The surface this binder covers is a patch of short helices and connecting loops on a cysteine-rich CPCC domain-containing protein from Streptomyces. Valine, leucine and isoleucine side chains lie beside glycines that leave the backbone exposed, with charged residues nearby.

The target sequence is: MPTRNKTETACRTCGLDDGEVLFDEYGVPQYVICECCYNESGIGDDTVTQVRELRGYWVGNGAQWHDPKRKPADWDLLKQIGNIPPEWR

The starting design, a 68-residue minibinder, is: NLEEEEKWLKFYIKFRKMVLKQQVKKNKNFTEKEAIKLTKFLADIFGVDFERVESSDKSIIKEVLKKQ

All structures and binding outcomes here are computed predictions, untested by experiment.

At the start, the binder's first helix sets Trp8 against target Arg52, Phe11 against Gly56, Phe15 against Val59, Leu77 and Ile81, and Val19 against Leu78. Its second helix contributes Leu38, Phe41, Asp44, Ile45 and Phe46. Each step makes substitutions in the best binder so far, the incumbent, and is compared with it.

What does a change as modest as I45L, in the second helix, do? It is predicted to weaken binding, and the starting design stays. Binder Ile45 rests against target Ile81 and Arg89, whereas the leucine variant cannot be placed reliably on the target. The two side chains are equal in size but branch at different carbons, which suggests that shape matters here.

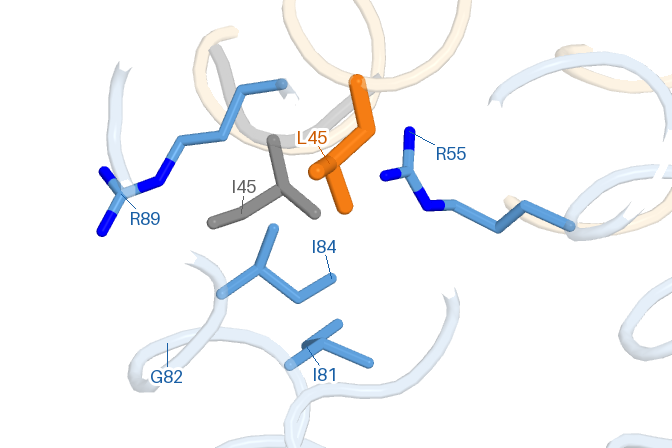
I45L beside target Ile81, Ile84 and Arg89, with the old side chain gray, the new one orange and the target's residues blue. Each close-up shows one of several predicted models, with close polar atoms joined by dashes; the text follows the consensus of the predictions, so the two can differ.

How does the first helix take F11M+F15Y? Computed binding goes down, so neither is kept. The binder's two phenylalanines cover target Gly56, Val59, Leu77 and Ile81, and the variant yields no trustworthy arrangement to compare. Burying a tyrosine hydroxyl among nonpolar groups may be costly, as may trading a flat ring for flexible methionine, but the effects cannot be separated.

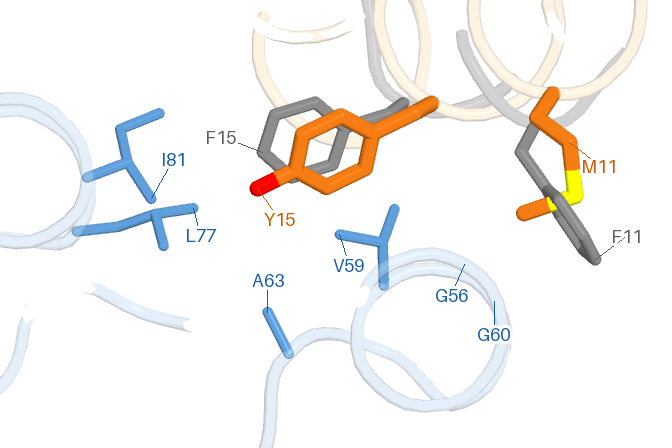
F11M+F15Y with target Gly56, Val59, Leu77 and Ile81.

What if G47Q gives a loop glycine a side chain? Predicted binding stays about level, and the incumbent keeps its glycine. Binder Gly47 only grazes target Arg52 and Arg89, while glutamine lies against both. Added contact need not mean a better interface.

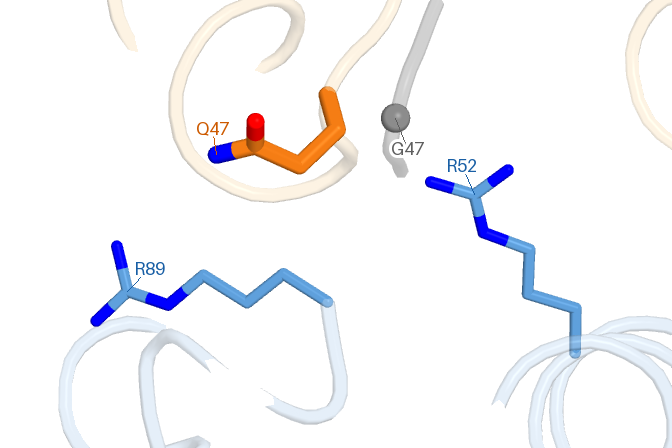
G47Q with target Arg52 and Arg89.

What comes of W8L, which shrinks a side chain in the first helix? It is predicted to strengthen binding greatly, and the variant becomes the incumbent. Both tryptophan and leucine lean on target Arg52, so the contacts alone do not explain the gain. Perhaps leucine fits along the arginine's hydrocarbon stem more easily than a bulky, rigid indole can.

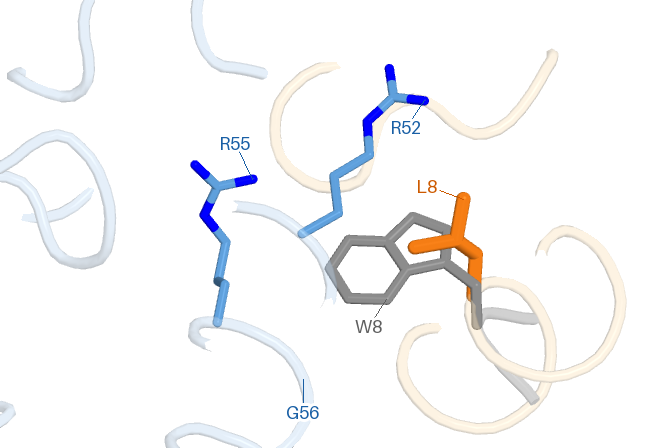
W8L with target Arg52, Arg55 and Gly56.

How does F11W+I13K, in the same helix, fare? This variant is expected to be a stronger binder, and both substitutions go forward. Binder Trp11 lies over target Gly56 as phenylalanine does, while position 13 has no lasting contact with either side chain. A broader ring may cover the glycine's exposed backbone better, and lysine may suit a position away from the interface, but neither can take the credit alone.

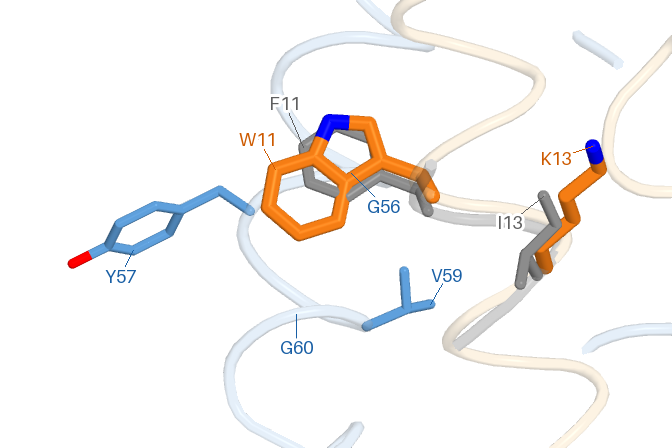
F11W+I13K, shown with target Gly56, Tyr57, Val59 and Gly60.

What happens when W11R+F15M exchanges two rings for flexible chains? Computed binding falls sharply, and the incumbent stands. Binder Arg11 touches target Gly56, forms a salt bridge with Glu53 and hydrogen-bonds to the backbone of Arg52. The binder's Lys14 and Phe46 also gain contacts. Its Met15, however, holds target Val59 and Leu77 without reaching Ile81. Polar bonds compete with water and may not repay lost nonpolar packing, though either substitution could be responsible.

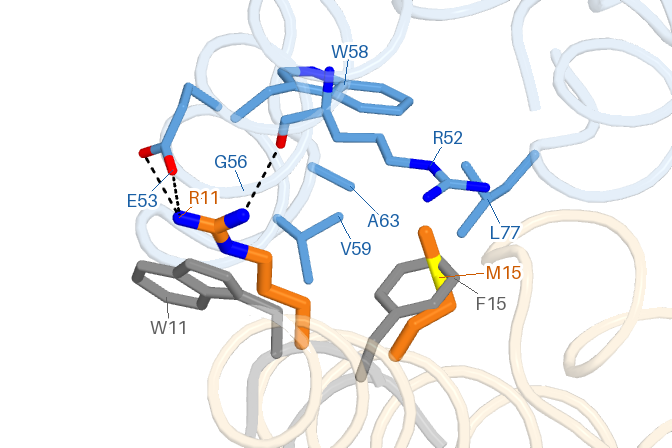
W11R+F15M with target Arg52, Glu53, Gly56, Val59 and Leu77.

What does a negative charge in the second helix, I45E, bring? It is predicted to weaken binding greatly and is dropped. Binder Ile45 sits against target Ile81 and Arg89, and although glutamate could in principle pair with that arginine, no dependable bound structure emerges. Together with the leucine result, this suggests a site that needs both nonpolar character and a particular shape.

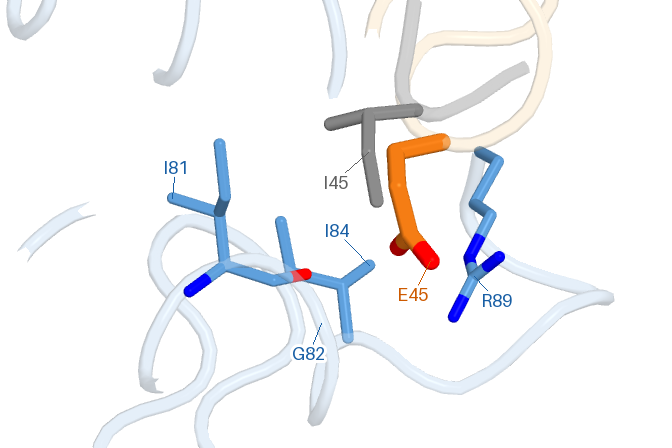
I45E, laid onto the earlier design's pose, with target Ile81, Gly82, Ile84 and Arg89.

And if L38F enlarges a nonpolar residue in that helix? The result is expected to be a much weaker binder, so Leu38 stays. Either side chain meets target Leu78, leaving the loss unexplained by contacts. One possibility is that the ring needs more room than this spot offers.

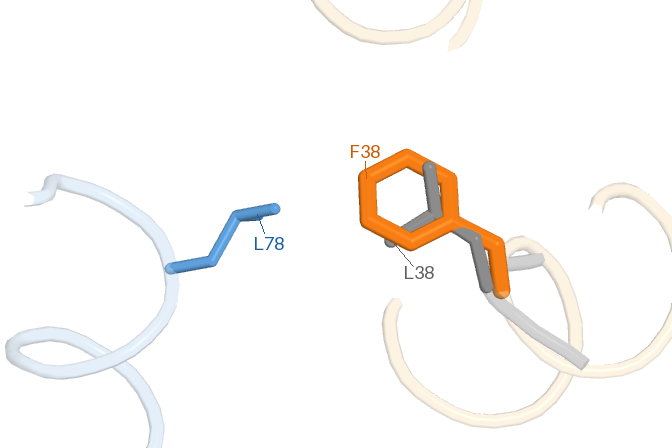
L38F with target Leu78.

Where does L8W+K67S, with one substitution in the first helix and one in the third, lead? Computed binding goes down steeply, and both are discarded. Binder position 8 still touches target Arg52, and position 67 makes no steady contact before or after. Since W8L alone gives a large predicted gain, its reversal is the likely cause.

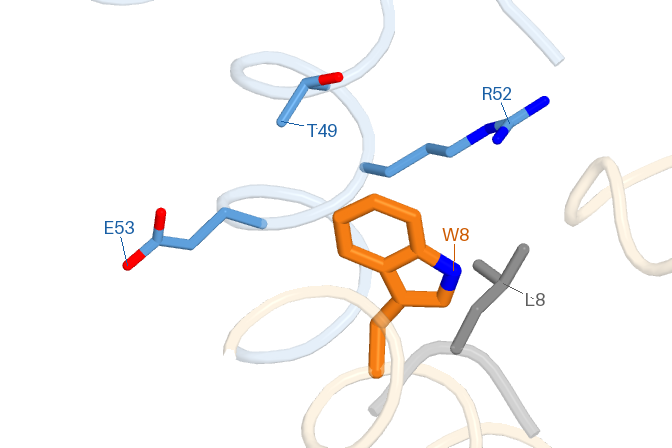
L8W with target Thr49, Arg52 and Glu53.

What if F41L+L42W moves the aromatic bulk one place along the second helix? The pair is predicted to weaken binding by a wide margin and is not retained. Binder Phe41 covers target Ile81 and Gly82, whereas Leu41 merely brushes Arg89. Binder Trp42 settles against target Leu78, where Leu42 only skims Leu78 and Ile81, and the binder's Lys14 and Gln23 gain contacts too. Uncovering the target's Ile81 and Gly82 plausibly outweighs these additions, although crowding by tryptophan could contribute.

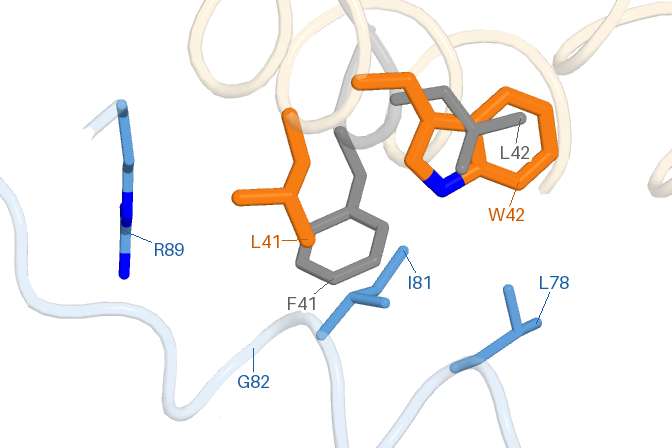
F41L+L42W with target Leu78, Ile81, Gly82 and Arg89.

Does E4D, shortening an acidic side chain early in the first helix, matter? Computed binding is essentially unchanged, and the incumbent keeps Glu4. Both acids make only glancing contact with target Thr49. A hydrogen bond appears between binder Lys14 and the backbone of target Gly60, without evident benefit.

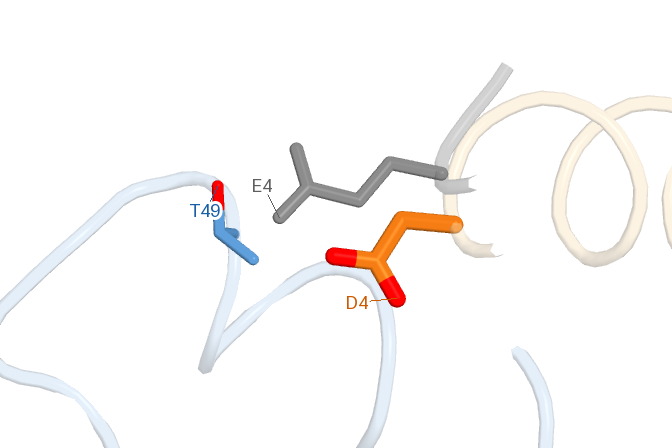
E4D with target Thr49.

What about Q23L, which makes a residue later in that helix nonpolar? The variant is expected to bind about as well as the incumbent and is not adopted. Leucine rests on target Leu78, which binder Gln23 hardly reaches. The binder's Val19 and Leu38 already lie by that residue, so further cover may have little to add.

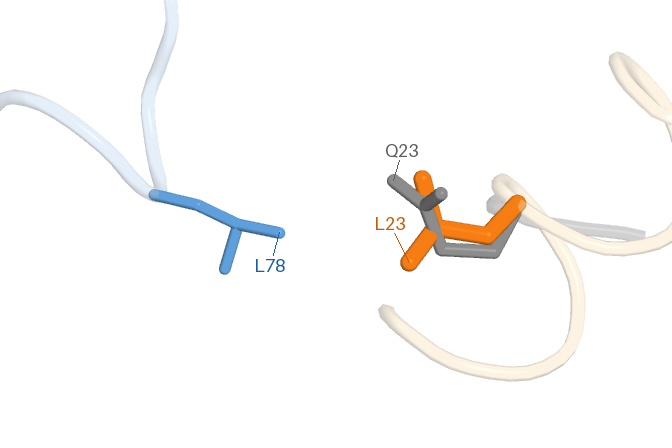
Q23L with target Leu78.

How does the first helix respond to F15I+Q23M? Computed binding drops a long way, leaving the incumbent in place. Binder Ile15 keeps target Val59 and Leu77 but loses Ile81, and Met23 finds no steady partner. Binder Phe41 also loses target Ile81, while Lys14 and Phe46 gain contacts elsewhere. As with Met15, a predicted loss accompanies separation from Ile81, though again a second substitution clouds the cause.

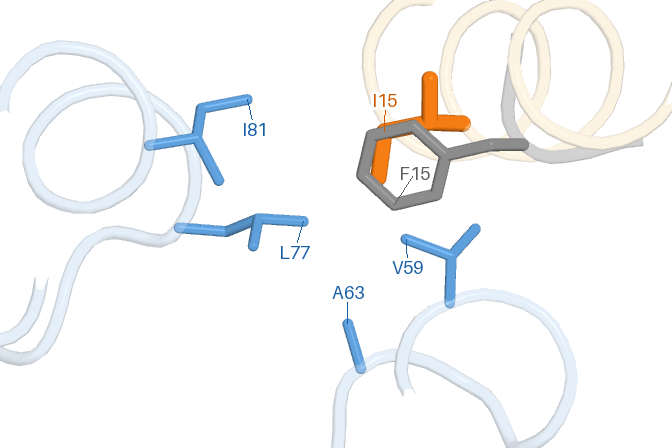
F15I with target Val59, Ala63, Leu77 and Ile81.

What does F15L do on its own? It is predicted to strengthen binding, making this variant the incumbent. Binder Leu15 gives up target Leu77 but holds Val59 and Ile81. Nearby, binder Trp11 gains a hydrogen bond to the backbone of target Gly56, and binder Lys14 comes to rest on Val59 and Gly60. Leucine may be compact enough to let the helix settle while still spanning the gap to Ile81.

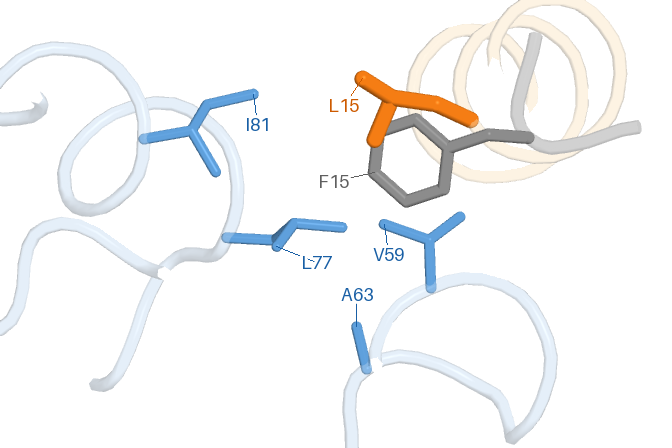
F15L with target Val59, Ala63, Leu77 and Ile81.

What follows from L15I+K26L, both in the first helix? A far weaker binder is expected, and neither substitution is kept. Binder Ile15 touches target Val59 but misses Ile81, and replacing Lys26 removes a salt bridge to target Asp76 with no contact in return. The binder also loses the Trp11 hydrogen bond and the contacts of Lys14 with Val59 and Val19 with Leu77. Isoleucine, branching next to the backbone, misses Ile81 in both variants that carry it, but the lost salt bridge may share the blame.

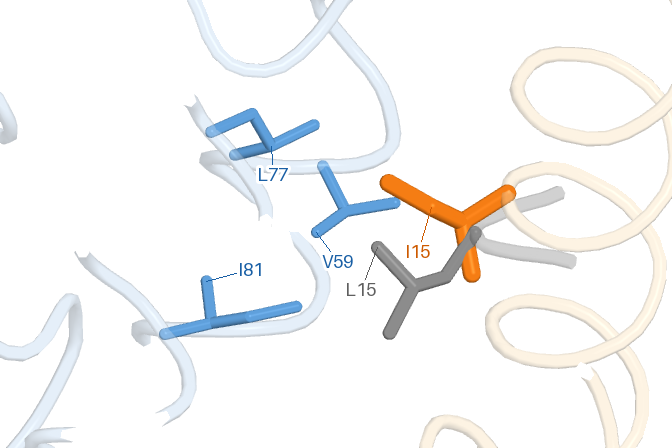
L15I with target Val59, Leu77 and Ile81.

How does E4L+K7R, near the binder's amino terminus, turn out? Predicted binding hardly moves, so the incumbent remains. Its Glu4 now hydrogen-bonds to target Thr49, whereas Leu4 lies against Glu53. Binder Arg7 preserves lysine's salt bridge to target Glu53 and adds a hydrogen bond to Tyr57. Elsewhere, binder Trp11 gains target Tyr57 and binder Ile45 loses Ile84. These exchanges may cancel, or each may matter little.

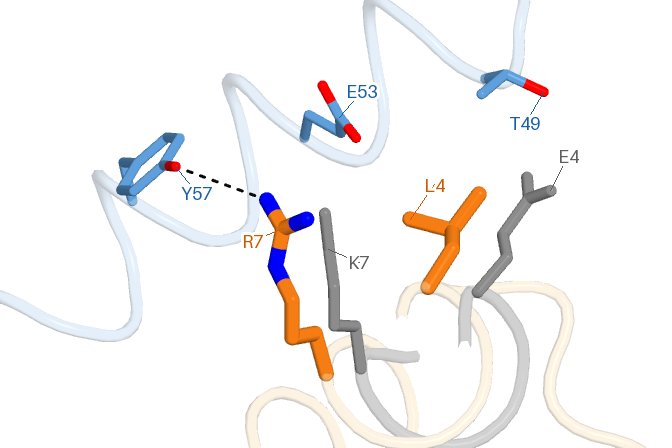
E4L+K7R with target Thr49, Glu53 and Tyr57.

What if Q22Y adds a ring to the first helix? Computed binding goes down heavily, and Gln22 stays. Tyrosine presses on target Leu77, which glutamine scarcely meets, but binder Lys14, Leu15 and Val19 lose target Val59, Ile81 and Leu78, respectively. The ring seems to make its own contact by shifting the helix off its other partners.

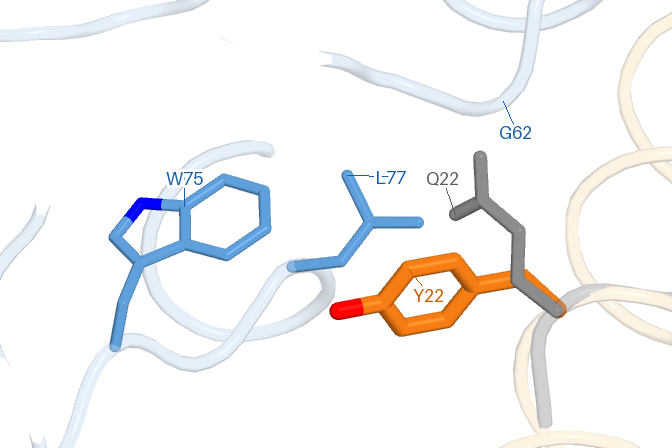
Q22Y, with the old binder laid onto the new pose, beside target Gly62, Trp75 and Leu77.

The best design overall carries W8L+F11W+I13K+F15L. It is predicted to bind far more strongly than the starting design, and its interface is modelled with confidence.

Its sequence is: NLEEEEKLLKWYKKLRKMVLKQQVKKNKNFTEKEAIKLTKFLADIFGVDFERVESSDKSIIKEVLKKQ

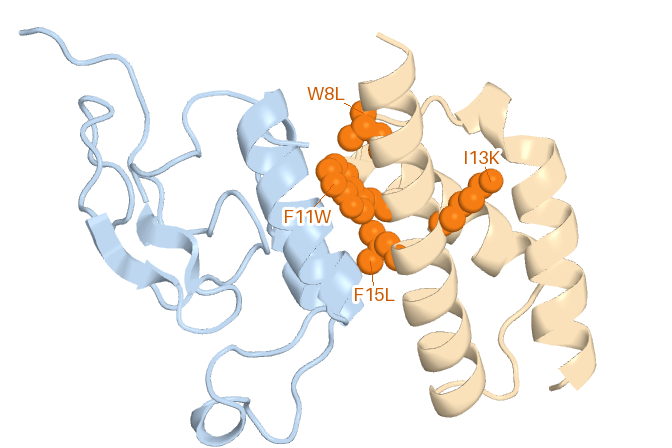
The whole final complex, with the target pale blue, the binder pale orange and the side chains that differ from the start as orange spheres.

What, then, does this target want from a binder? The predictions favor two helices presenting closely fitted nonpolar side chains. On the first, they favor leucine over tryptophan at position 8, against target Arg52, and leucine at 15, bridging target Val59 and Ile81. An aromatic residue at 11 appears to suit the exposed backbone of target Gly56, although that position never changes alone. On the second helix, they favor keeping Leu38 against target Leu78, Phe41 over Ile81 and Gly82, and Ile45 against Ile81 and Arg89.

Around this core, binder Lys7, Lys26 and Asp44 form modelled salt bridges with target Glu53, Asp76 and Arg89, respectively, though their individual worth is untested. Binder positions 4, 7, 23 and 47 each accept a substitution with little predicted effect. The predictions argue against aromatic bulk at 8, 22 and 38, against leucine or glutamate at 45, and against gaining peripheral contacts at the price of the hold on target Ile81.